Engineer: How does a small helical protein grip a surface that mixes hydroxyl groups, exposed hydrophobic side chains and charges of both signs? That is the problem posed by this site on a bacterial DUF4325 domain-containing protein.

The target sequence, possibly one domain of the protein: MVIKITDHVTRCHTNNDGEKIFNLIKPLIDKGNKVELSFNGIDSITSSFVNSAFIELLQYFEFSHIRSRLNFISTNKSINQIIRKRFKFETEDRQKLELREAI

The starting minibinder, 76 residues long: SLRAFRRLLREIHAAARQPLTRREFERLIDEFELRFAEIAWRLRRGGLPKAELNEVFEEFDAYMEKLRRAARRAPD

Analyst: Every structure and binding effect here is a computed prediction, and none is a measurement. The binder's second helix lies along target Lys85, Phe89, Leu97 and Glu101, while its third meets target Asn15 and the stretch from Thr46 to Asn51. Each mutation is made in the binder and compared with the incumbent, the best design so far.

Engineer: Rate D76N as positive, negative or null for predicted affinity.

Analyst: Null, most likely. Binder Asp76 ends the chain in a loop with no lasting hold on the target, and asparagine finds none either. The charge there seems to matter little, and the starting design remains the incumbent.

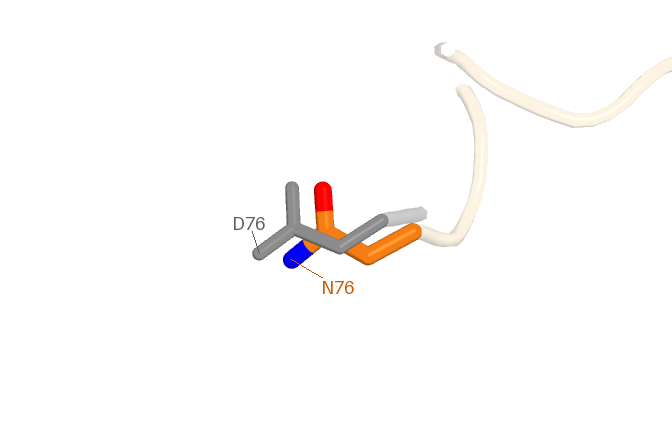
D76N, with the old side chain gray and the new one orange; target residues, blue in these close-ups, are too distant to appear here. Only one of the repeated predictions is pictured each time, with dashes for its possible hydrogen bonds; the description keeps to bonds found in a majority of the models.

Engineer: Is the E38I variant predicted to be a weaker or stronger partner?

Analyst: Stronger, it appears. Binder Glu38, in the second helix, rests against target Phe89 and Leu97, and isoleucine keeps the same neighbors. A branched hydrocarbon probably suits these nonpolar side chains better than a carboxylate that prefers water. E38I is carried forward.

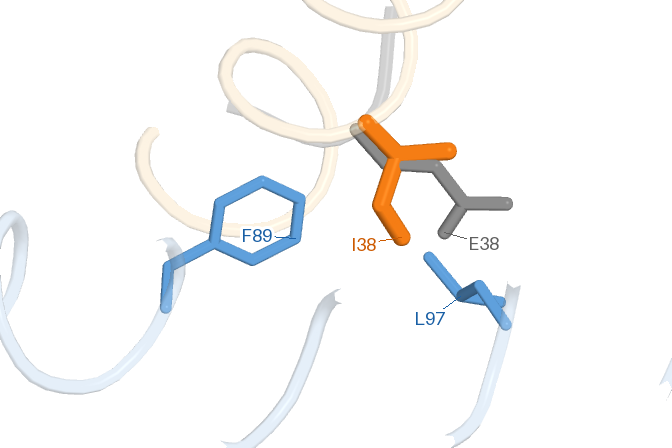
E38I with target Phe89 and Leu97.

Engineer: Is the binder expected to bind better with D61E?

Analyst: No, far worse. Binder Asp61, in the third helix, hydrogen-bonds to target Thr46 and Ser48 and to the backbone of Ser47 and Ser48. That is the start of a target helix, where free backbone NH groups typically welcome a carboxylate. With glutamate, the binder has no reliable predicted placement. The charge is unchanged, so the extra methylene probably spoils the fit.

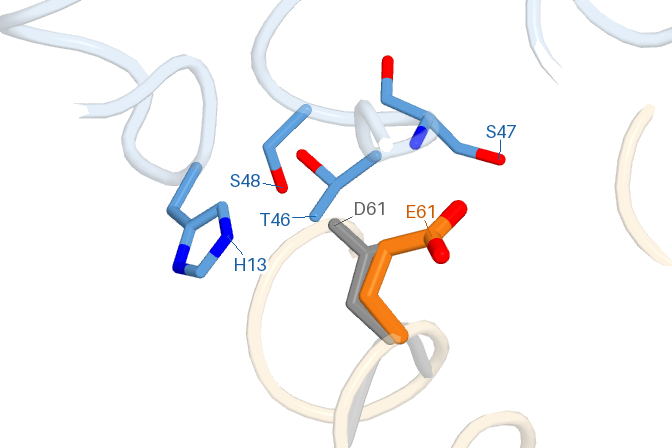
D61E laid onto the earlier design's pose, with target His13, Thr46, Ser47 and Ser48.

Engineer: Suppose someone swaps in R45Y. Is that a predicted upgrade for binding?

Analyst: No, a downgrade. Binder Arg45, in the second helix, forms a salt bridge with target Glu101. Tyrosine has no positive charge to offer and settles on no other target residue, which plausibly explains the loss.

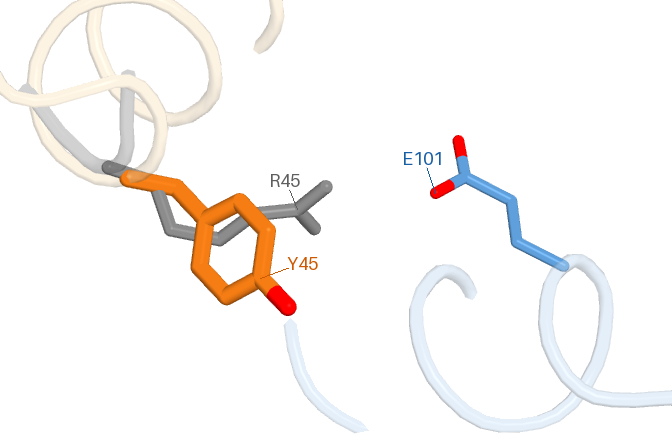
R45Y with target Glu101.

Engineer: Summarise the predicted binding consequence of D61R.

Analyst: Greatly reduced binding. The hydrogen bonds from binder Asp61 to target Thr46, Ser47 and Ser48 give way to a complex too uncertain to interpret. Arginine is long and positive, a poor match for the start of a helix. Since glutamate also fares badly, the position seems to need short reach as well as suitable chemistry.

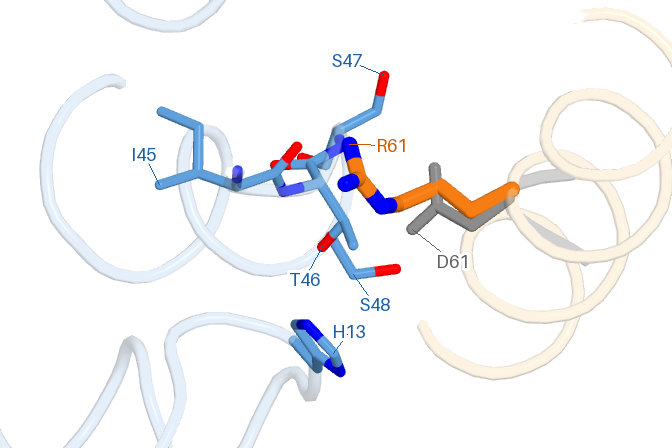
D61R laid onto the earlier design's pose, with target His13, Ile45, Thr46, Ser47 and Ser48.

Engineer: How does D30K rate for predicted affinity: positive, negative or null?

Analyst: Negative, most likely. Binder Asp30, in the second helix, pairs with target Lys85. The new lysine still touches Lys85, but it puts like charges together where there was a salt bridge, presumably trading attraction for repulsion.

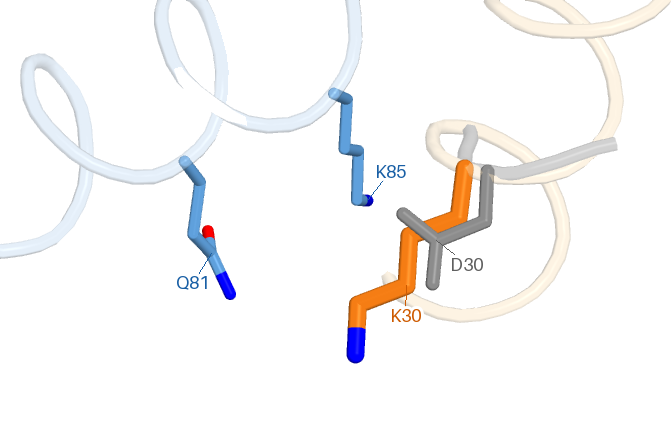
D30K with target Gln81 and Lys85.

Engineer: Does L34G make a weaker or stronger partner in the predictions?

Analyst: Weaker, it appears. In the incumbent, binder Leu34 leans on target Phe89 from the second helix. Glycine has no side chain to maintain that contact. It also tends to destabilize helices, so both effects may contribute.

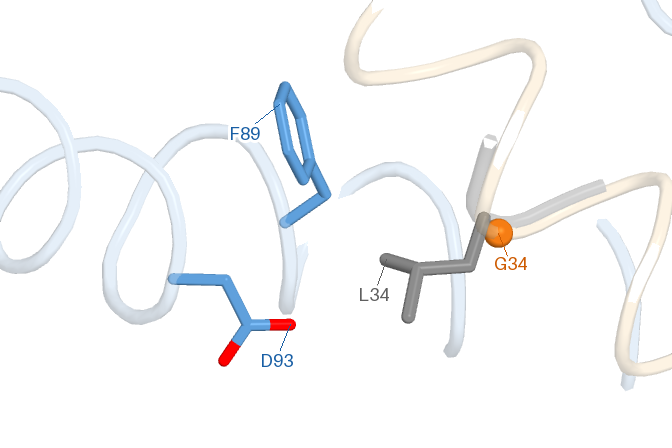
L34G with target Phe89 and Asp93.

Engineer: Is modelled binding better with F60Y?

Analyst: Yes, better. Binder Phe60, in the third helix, sits against target Ser47, and tyrosine does too. Elsewhere, binder Glu33 gains a salt bridge with target Lys85. That may help, and a hydroxyl may suit these polar surroundings, though the tyrosine shows no hydrogen bond to the target. The incumbent becomes E38I+F60Y.

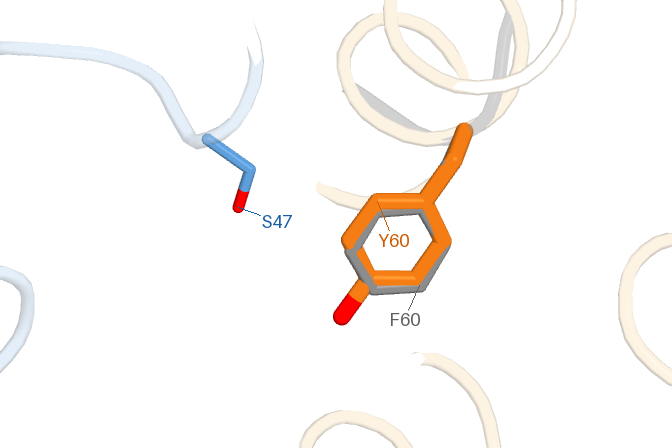
F60Y with target Ser47.

Engineer: Suppose F57Y goes in. Is that expected to upgrade binding?

Analyst: No, it is a downgrade. Binder Phe57, in the third helix, nestles among target Ser47, Ser48, Asn51 and Arg86, with a backbone hydrogen bond to Ser48. Tyrosine keeps all of this and adds a hydrogen bond to Arg86, so the contacts do not explain the decline. Perhaps the hydroxyl costs more to strip of water than the new bond repays.

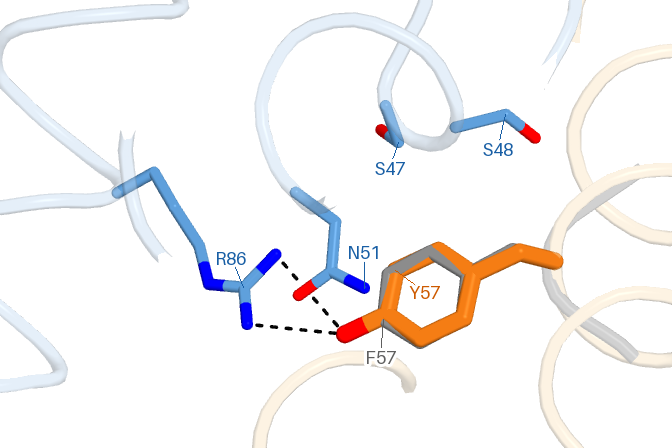
F57Y with target Ser47, Ser48, Asn51 and Arg86.

Engineer: Summarise what D76N does to predicted binding in the present incumbent.

Analyst: Essentially unaltered binding. As before, neither aspartate nor asparagine at the binder's tail engages the target, and the mutation is left behind.

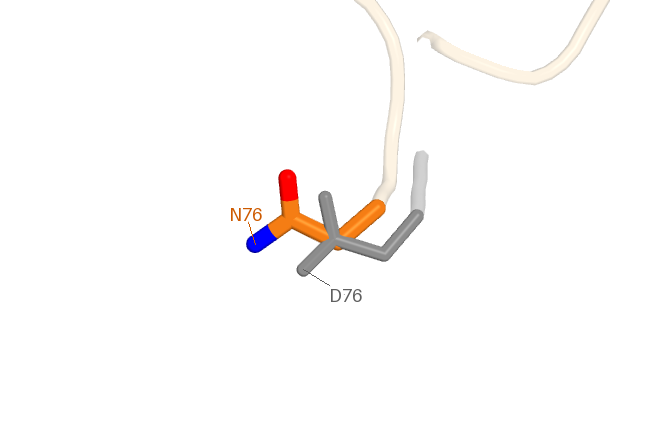
D76N, with no target residue near enough to draw.

Engineer: Rate Y60L as positive, negative or null for computed affinity.

Analyst: Strongly negative, most likely. Leucine loses the contact that binder Tyr60 makes with target Ser47, and neighboring binder Asp61 stops resting against that serine too. Phenylalanine and tyrosine both reach it, which suggests that an aromatic ring helps seat this part of the helix.

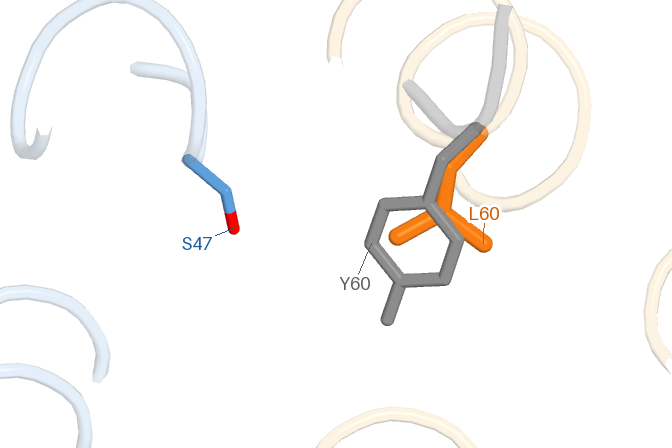
Y60L with target Ser47.

Engineer: Is the R44L variant modelled as a weaker or stronger partner?

Analyst: Much weaker, it appears. Binder Arg44, in the second helix, lies near target Arg94, and leucine makes no persistent target contact. Separating like charges would ordinarily help, so the contacts leave this result unexplained.

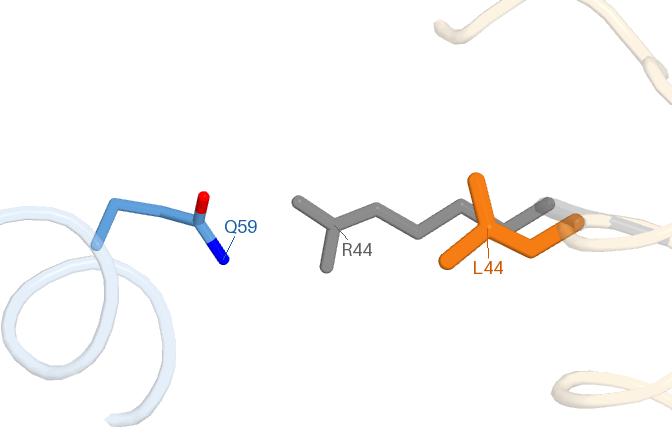
R44L with target Gln59.

Engineer: Is the present incumbent predicted to bind better with D30K?

Analyst: No, far worse. The salt bridge from binder Asp30 to target Lys85 disappears again, and this time the new lysine has no stable contact with the target. Both backgrounds point to a preference for negative charge here.

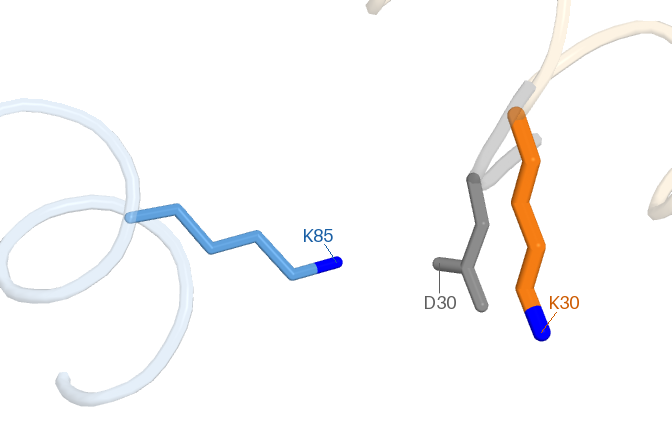
D30K with target Lys85.

Engineer: Suppose someone swaps in R44M. Is that an upgrade for expected binding?

Analyst: No, a large downgrade. Where binder Arg44 puts a positive charge near target Arg94, methionine only grazes that residue. Both nonpolar replacements fare badly, so the arginine may contribute through overall charge or the binder's own structure, but the contacts do not say.

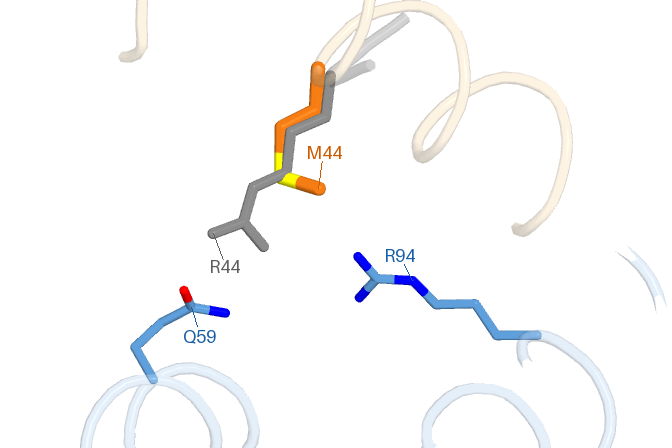
R44M with target Gln59 and Arg94.

Engineer: Summarise the computed binding consequence of A37F.

Analyst: Greatly enhanced binding. Binder Ala37, in the second helix, touches only target Phe89, whereas phenylalanine reaches Arg86 as well. The ring probably fills space that a methyl group leaves empty, and aromatic faces pair well with both arginine and other rings. Binder Arg44 also no longer sits close to target Arg94, which may contribute. The incumbent becomes A37F+E38I+F60Y.

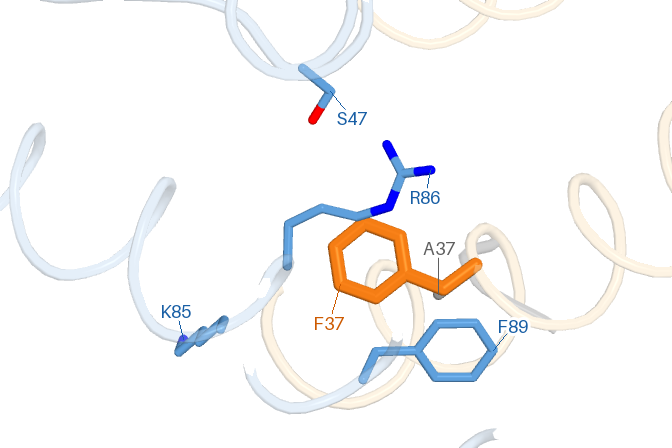
A37F with target Ser47, Lys85, Arg86 and Phe89.

Engineer: Is W41F positive, negative or null for predicted affinity?

Analyst: Null, most likely. Binder Trp41, in the second helix, spreads across target Phe89, Arg94, Leu97, Glu98 and Glu101. Phenylalanine retains Phe89, Arg94 and Glu98 but lets go of the others. The smaller ring apparently covers enough, though it offers no clear gain, so tryptophan stays.

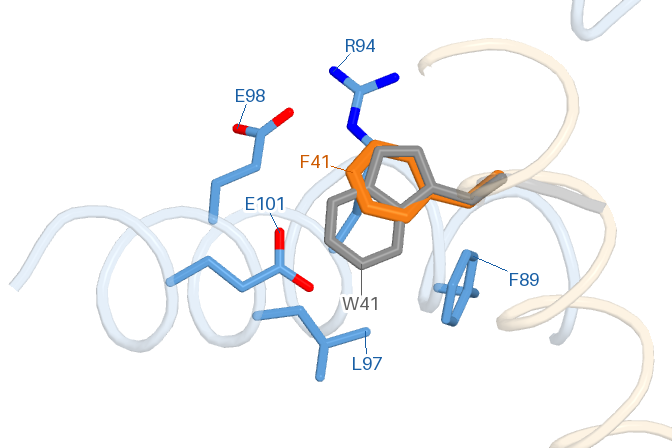
W41F with target Phe89, Arg94, Leu97, Glu98 and Glu101.

Engineer: Which design comes out best overall?

Analyst: A37F+E38I+F60Y, which is predicted to bind far better than the start and has a confidently modelled interface.

Its sequence: SLRAFRRLLREIHAAARQPLTRREFERLIDEFELRFFIIAWRLRRGGLPKAELNEVFEEYDAYMEKLRRAARRAPD

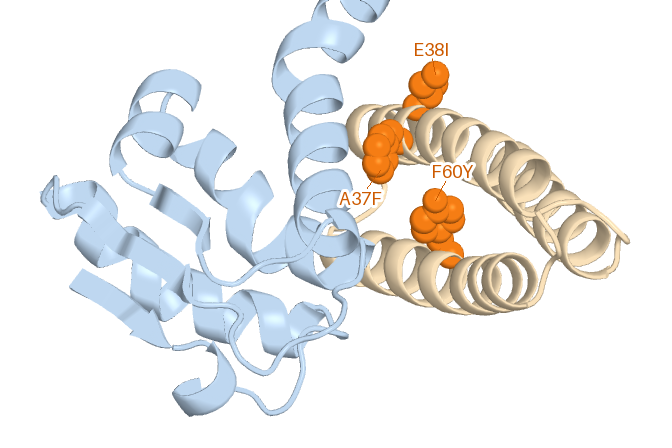
The whole final complex, with the target pale blue, the binder pale orange and the side chains that differ from the start as orange spheres.

Engineer: What does this target want from a binder?

Analyst: Around target Phe89, Leu97 and Arg86, the predictions favor hydrophobic bulk from the binder's second helix: Leu34, Phe37, Ile38 and an aromatic ring at position 41, where tryptophan and phenylalanine do about equally well.

Around target Thr46, Ser47 and Ser48, they favor a precise fit from the third helix: a short aspartate at binder position 61, phenylalanine over tyrosine at 57, and tyrosine over phenylalanine at 60. Binder Asn54 and Glu58 add hydrogen bonds to target Asn15, though no variant tests them.

At the edges they favor complementary charges, with binder Asp30 facing target Lys85 and binder Arg45 facing target Glu101. The final model also pairs binder Glu33, Arg42 and Lys50 with target Lys85, Glu101 and Glu56 respectively, all untested by mutation.

In the binder, the predictions argue against longer charged residues at 61, leucine at 60, glycine at 34, lysine at 30 and tyrosine at 45. They also favor keeping Arg44 over leucine or methionine, even though its contacts give no reason why.